# Side-chain choices in a minibinder for a Leptospirillum protein

The target was a gamma-butyrobetaine hydroxylase-like N-terminal domain-containing protein from Leptospirillum.

Target sequence: MTPMPSSVKPVEGRSVLIEWQDGHSSLYENVYLREHCQCAECVHEWTGEKLISRERIPADIRPVSVSAVGNYALSIRFSDGHGTGVYSYELLRKICPCPLCKA

Starting binder, 87 residues: DYRRLYRIIRRQLIEALSNPDPASRRSLKRMARFFKRNFRASPRMRRILNRIINAPNDDWDLDAEEKVMLHRAIDRRMKGLLRRLFQ

This is the structural model for those sequences.
Amino acid sequence: MTPMPSSVKPVEGRSVLIEWQDGHSSLYENVYLREHCQCAECVHEWTGEKLISRERIPADIRPVSVSAVGNYALSIRFSDGHGTGVYSYELLRKICPCPLCKA
Amino acid sequence: DYRRLYRIIRRQLIEALSNPDPASRRSLKRMARFFKRNFRASPRMRRILNRIINAPNDDWDLDAEEKVMLHRAIDRRMKGLLRRLFQ
């Protein structure tokens, strides 16, 4: 079972820090999170094709709202006017960029 | 006002996906049947819907990614339906 976050904080306008209840910490660049959005505008519902590319994401993008969705996900809306992305905790742990998670 | 009704339905969906109690499971089953009857679903979504509908004794489980998939699918379809009804 994927742990829940204990805190979610912006860091210096470039990143989001998630601290998890199991003691792990994940630091995600804003562009990285935006690139992994799984909404229907970013991932084709039928084929799974990724419809978003890093080149289309503003370098200065930032989250404008972050909230919990039940006990299973975060809702994040970004400054580029894109609709709200819903990121499961499982997805967030899977894409954690730290060396231990990526190894 | 369709926005108020939409927010109520969205809250009920989130509650149903968050709580494993029998009432929440019955509520989600009703939503899954409604979705399957009224909208086309991708193969992956259809498998999730069928698991909820057909599990013996409602003994299904969804991981967080599956909950998000179901949340997004139901939310988008319900928003569209309600907007059309109040046009």

The target's site combined strand residues (V69, Y72, A73, V86, S88), a helical stretch (Y89, E90, L91) and loop residues (Q38, C39, A40, E45, W46, G70, N71, T84). All structures and binding effects here were computed, not measured, and may be mistaken.

Each mutant was compared with the parent sequence, meaning the best design up to that point. All mutations were in the binder.

## 1. A64->S

A64 lay in helix 4 of the starting binder, which could not be placed reliably on the target, so its contacts were unknown. Serine was predicted to boost binding greatly. S64 rested against target Y72 and hydrogen-bonded to the backbone of target E90, suggesting that a small hydroxyl group helped anchor the helix. This mutant became the parent sequence.

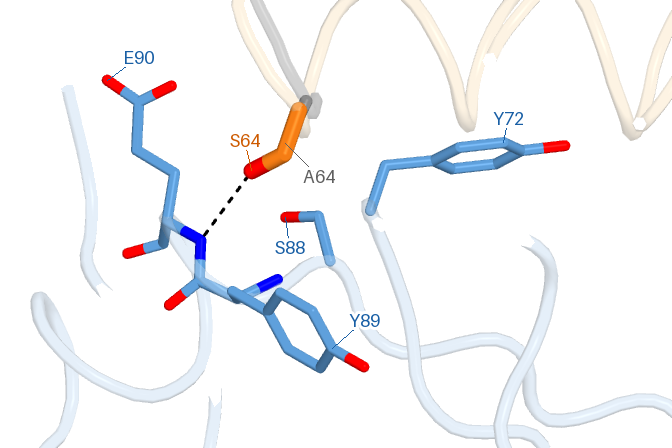
A64->S, with the old side chain in gray, the new one in orange, and target Y72, S88, Y89 and E90 in blue. Dashes in these pictures mark polar contacts in a single prediction; a bond that most other predictions lack is treated as absent in the text.

## 2. R72->M

In helix 4, R72 touched target Q38 and C39 and hydrogen-bonded to the Q38 backbone. The methionine mutant was a better predicted binder and was carried forward. M72 gave up the hydrogen bond and lay against target C39 and V86. These largely nonpolar neighbors probably suited an uncharged side chain better.

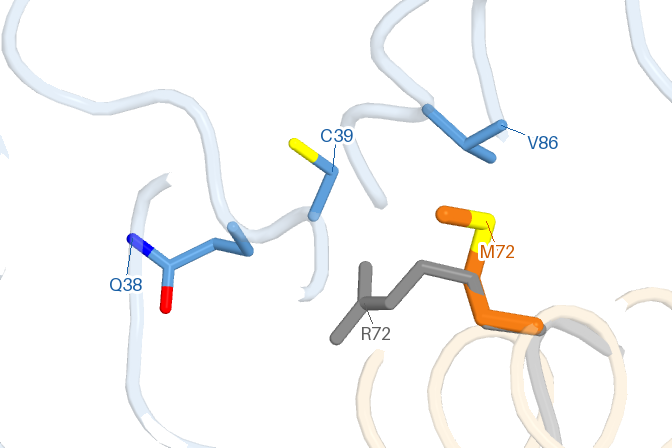
R72->M beside target Q38, C39 and V86.

## 3. M72->H

Histidine next replaced M72, which contacted target C39 and V86. The mutation was predicted to be strongly deleterious, so methionine stayed. H72 touched the same two residues, leaving the result unexplained by contacts alone. A rigid, polar ring may have fitted this patch less well than a flexible, nonpolar chain.

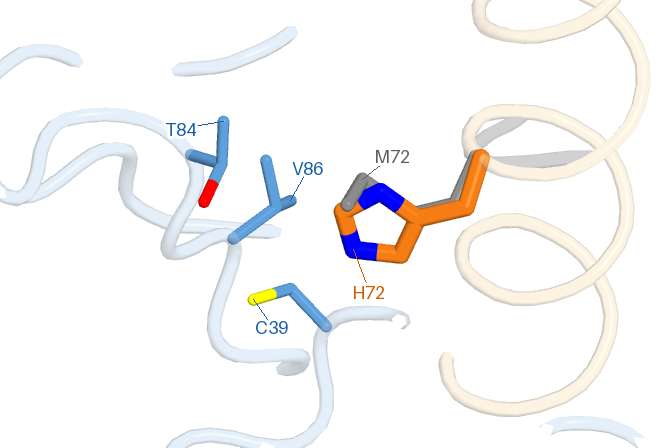
M72->H with target C39, T84 and V86.

## 4. L17->V

L17, in helix 1, leaned on target Y72. Valine was predicted to diminish binding and was not kept. V17 still reached Y72, but neighboring binder S18 lost a backbone hydrogen bond to target N71. Valine is shorter and less favorable in helices, and may have shifted this segment.

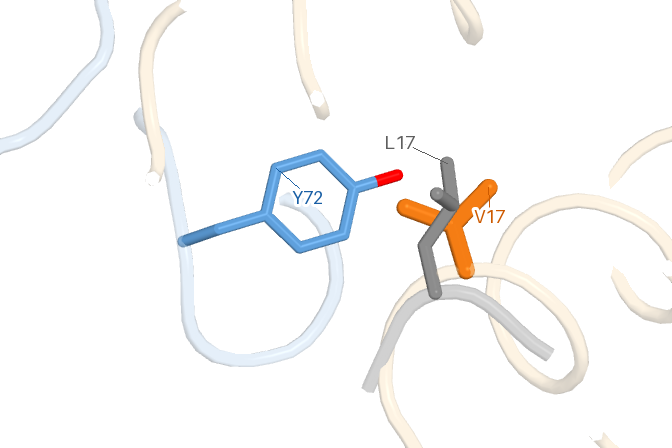
L17->V next to target Y72.

## 5. E65->D

E65, in helix 4, formed a salt bridge with target K94 but also sat near the negative charge of target E90. Aspartate was predicted to be beneficial and entered the parent sequence. D65 lost the salt bridge, hydrogen-bonded to target S88 and pressed against E90. The new hydrogen bond plausibly outweighed the lost charge pair.

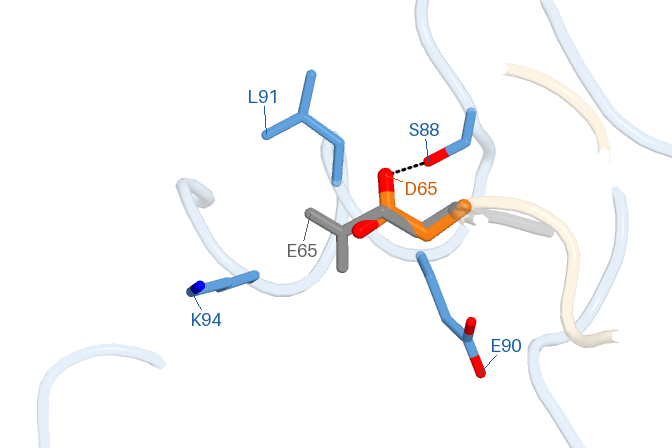
E65->D among target S88, E90, L91 and K94.

## 6. M72->G

In the updated parent sequence, M72 touched target Q38, C39 and V86. Removing its side chain was predicted to be roughly neutral, and methionine was retained. G72 made no consistent target contact. Methionine's advantage over arginine and histidine may therefore have come more from avoiding a bulky polar group than from its own packing.

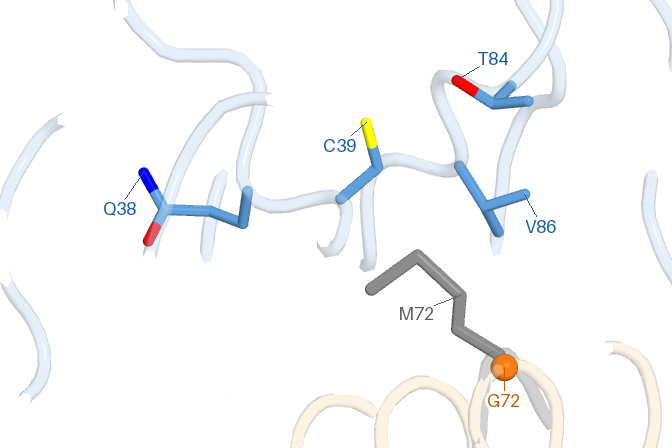
M72->G with target Q38, C39, T84 and V86.

## 7. S18->H

S18, in helix 1, only grazed target G70, N71 and Y72. The histidine mutant was a much poorer predicted binder and was set aside. Yet H18 lay against G70 and N71 and formed hydrogen bonds with N71. The added contacts did not explain the loss, though fitting a large ring against this loop may have strained the interface. Binder M72 also lost contact with target Q38.

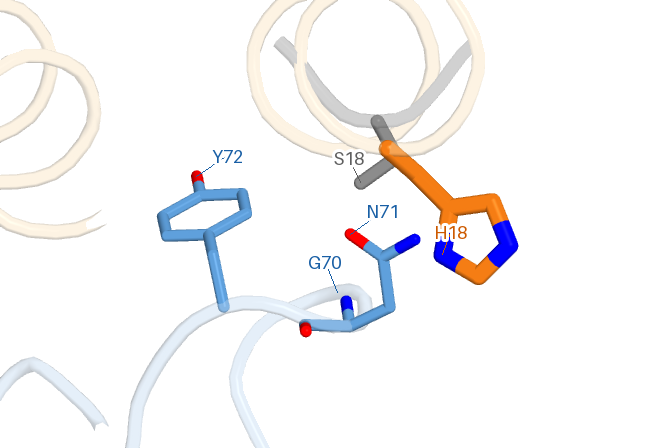
S18->H alongside target G70, N71 and Y72.

## 8. L17->E

Glutamate took the place of L17, the helix 1 partner of target Y72. This was predicted to diminish binding sharply, and leucine remained. No reliable bound arrangement emerged. Placing a charge against an aromatic ring was probably costly. Together with the valine result, this suggested that both leucine's shape and its nonpolar character mattered.

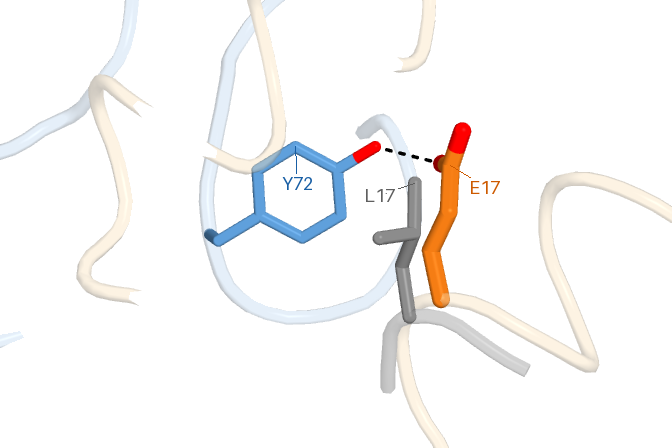
L17->E near target Y72.

## 9. R77->Y

R77, in helix 4, made a salt bridge with target E45. Tyrosine gave a poorer predicted binder, leaving the parent sequence unchanged. Y77 found no lasting partner on the target, and binder M72 no longer touched target Q38. The likeliest cause was the lost charge pair, which a neutral ring could not replace.

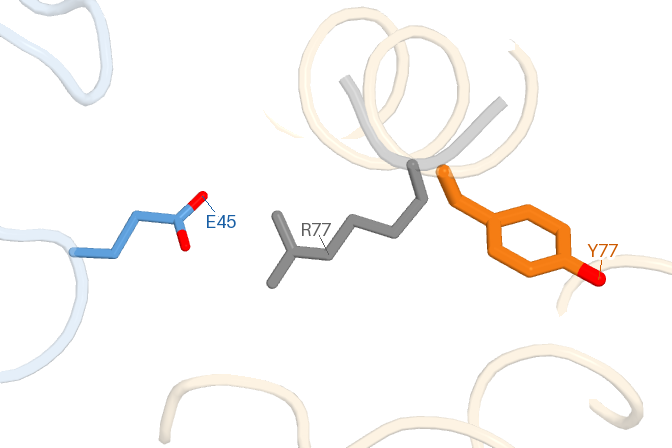
R77->Y with target E45.

## 10. L17->V and K67->Y

L17 in helix 1 and K67 in helix 4 both rested on target Y72. Together, the mutations were predicted to be highly deleterious, and neither was kept. The binder could no longer be positioned with confidence. Valine alone had done less harm, hinting that tyrosine further disturbed packing around Y72. However, that comparison involved an earlier parent sequence, and K67->Y was never tested alone.

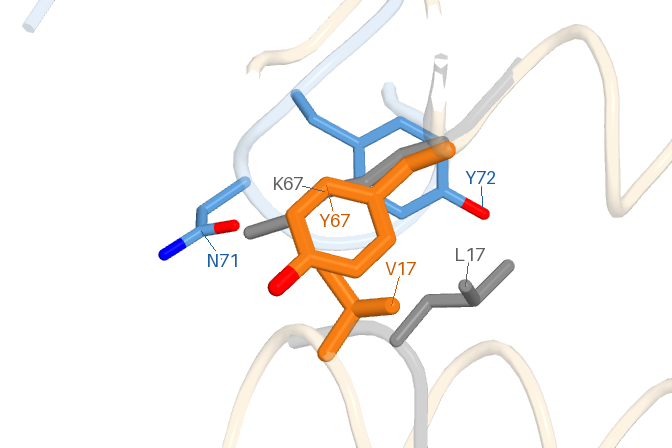
L17->V and K67->Y beside target N71 and Y72.

## 11. I14->V and D65->K

I14, in helix 1, contacted target V69, while D65 hydrogen-bonded to target S88 and touched E90. The double mutant was a far poorer predicted binder and was dropped. V14 still met V69, whereas K65 lost the S88 bond and made a backbone hydrogen bond to E90. Losing the S88 bond was a plausible cause, but the shorter side chain at 14 could also have contributed.

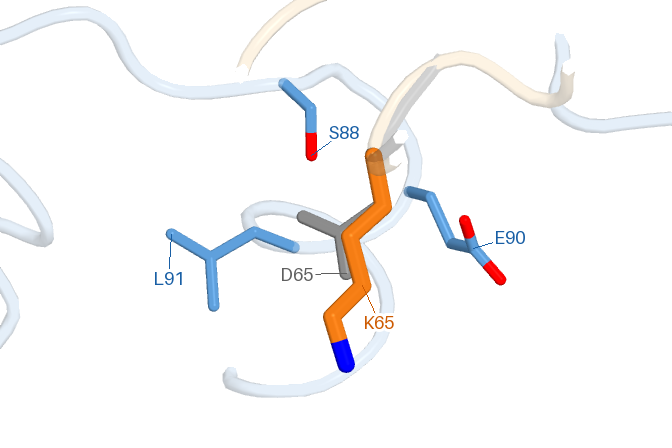
D65->K with target S88, E90 and L91.

## 12. I14->A

This time I14, the partner of target V69, changed alone. Alanine was predicted to diminish binding greatly, so isoleucine stayed. A14 merely brushed target V69, G70 and Y72. Binder S18 gained packing and a hydrogen bond with target N71, while binder M72 lost target Q38. A methyl group was apparently too small to preserve the hydrophobic contact with V69.

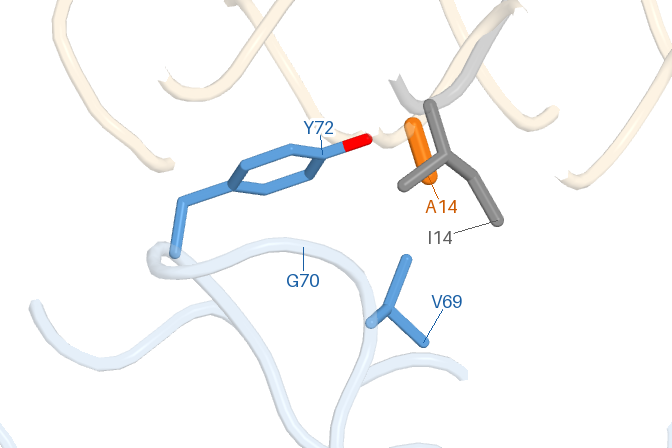
I14->A near target V69, G70 and Y72.

## 13. D63->S and D75->L

D63, in the loop before helix 4, lay against target E90, bringing two negative charges together. D75, within helix 4, had no consistent target contact. The pair was predicted to boost binding, and both mutations joined the parent sequence. S63 hydrogen-bonded to E90, while L75 still lacked a regular partner. Trading repulsion for a hydrogen bond offered a likely explanation, although neither mutation was isolated and leucine may have stabilized the helix.

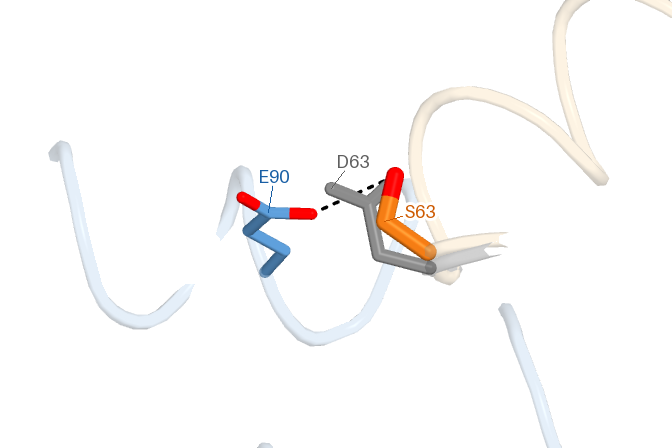
D63->S next to target E90.

## 14. D65->Q

D65 now hydrogen-bonded to target S88 and touched target E90, close to its negative charge. Glutamine was predicted to leave binding about the same and was not adopted. Q65 kept the S88 bond, packed against both residues and added a backbone hydrogen bond to E90. Aspartate and glutamine shared the S88 bond that glutamate and lysine lacked, suggesting that it mattered more than a negative charge.

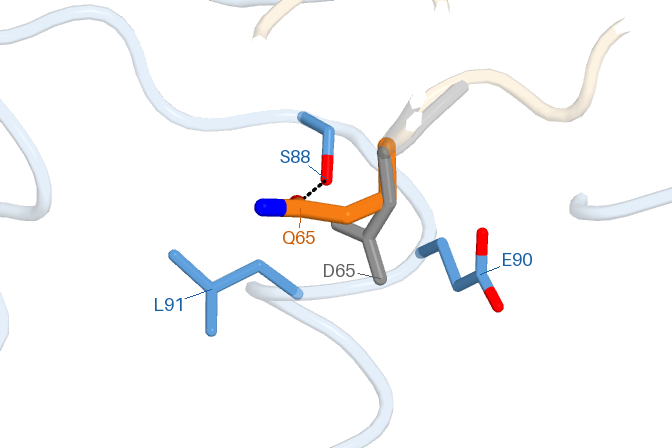
D65->Q among target S88, E90 and L91.

## 15. R76->D

Like its helix 4 neighbor R77, R76 formed a salt bridge with target E45. Reversing its charge was predicted to be essentially neutral, and arginine was retained. D76 had no persistent target contact, but binder D65 gained a salt bridge with target K94. That gain may have compensated, or R77 may have sufficed as a partner for E45.

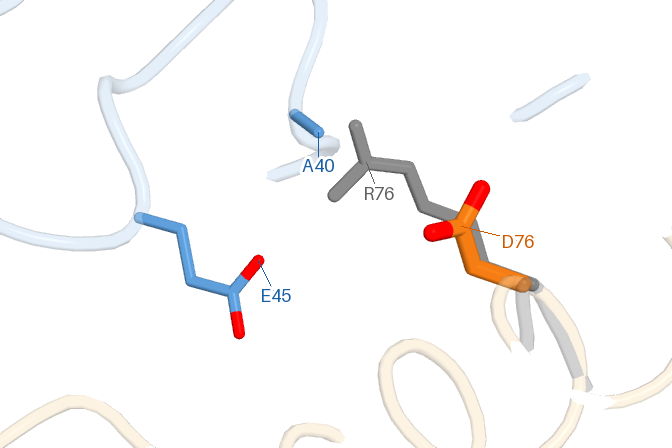
R76->D with target A40 and E45.

## 16. A41->I

A41, in a binder loop, made only glancing contact with target W46. The isoleucine mutant was neither a clearly better nor a clearly poorer predicted binder, so alanine stayed. I41 also just skimmed W46, and binder D65 gained a salt bridge with target K94. The added bulk was probably not positioned to cover the tryptophan ring.

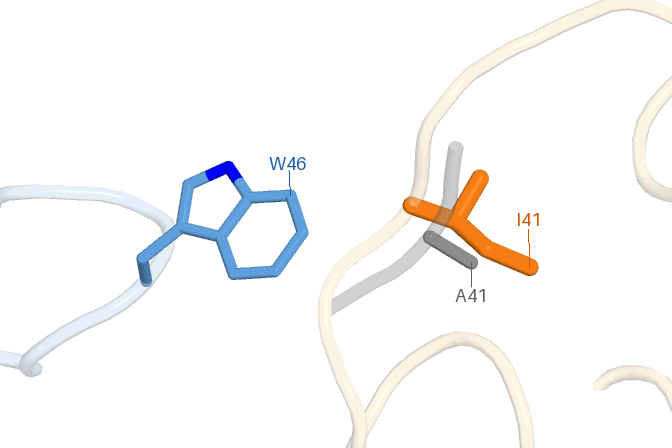
A41->I beside target W46.

## The best design and what the target favors

The best design came from mutant 13 and carried A64->S, R72->M, E65->D, D63->S and D75->L. It was a far better predicted binder than the start, with a confidently modelled interface.

Final sequence: DYRRLYRIIRRQLIEALSNPDPASRRSLKRMARFFKRNFRASPRMRRILNRIINAPNDDWDLSSDEKVMLHMAILRRMKGLLRRLFQ

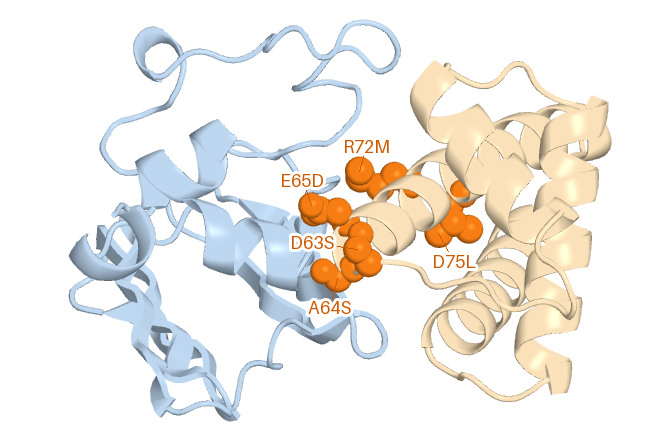
The whole final complex, with the target in pale blue, the binder in pale orange and side chains that differ from the start as orange spheres.

In the final model, target Y72 was surrounded by binder L17, S64, K67 and V68 and hydrogen-bonded to binder H71. V68 also touched target V86 and S88, and binder S42 met target W46, although positions 42, 68 and 71 were never varied.

In binder helix 1, the predictions favored substantial nonpolar side chains, with isoleucine at 14 for target V69 and leucine at 17 for target Y72, followed by a small serine at 18 beside target N71. Around the start of helix 4, they favored hydrogen bonding: serine at 64, and probably at 63, for target E90, and aspartate or glutamine at 65 for target S88. Farther along, they accepted methionine or glycine at 72 and favored arginine at 77 for target E45. Positions 41 and 76 tolerated the changes tried.

The predictions argued against shrinking 14 to alanine, shortening or charging 17, placing histidine at 18, putting a bulky polar side chain at 72, or giving up the salt bridge at 77.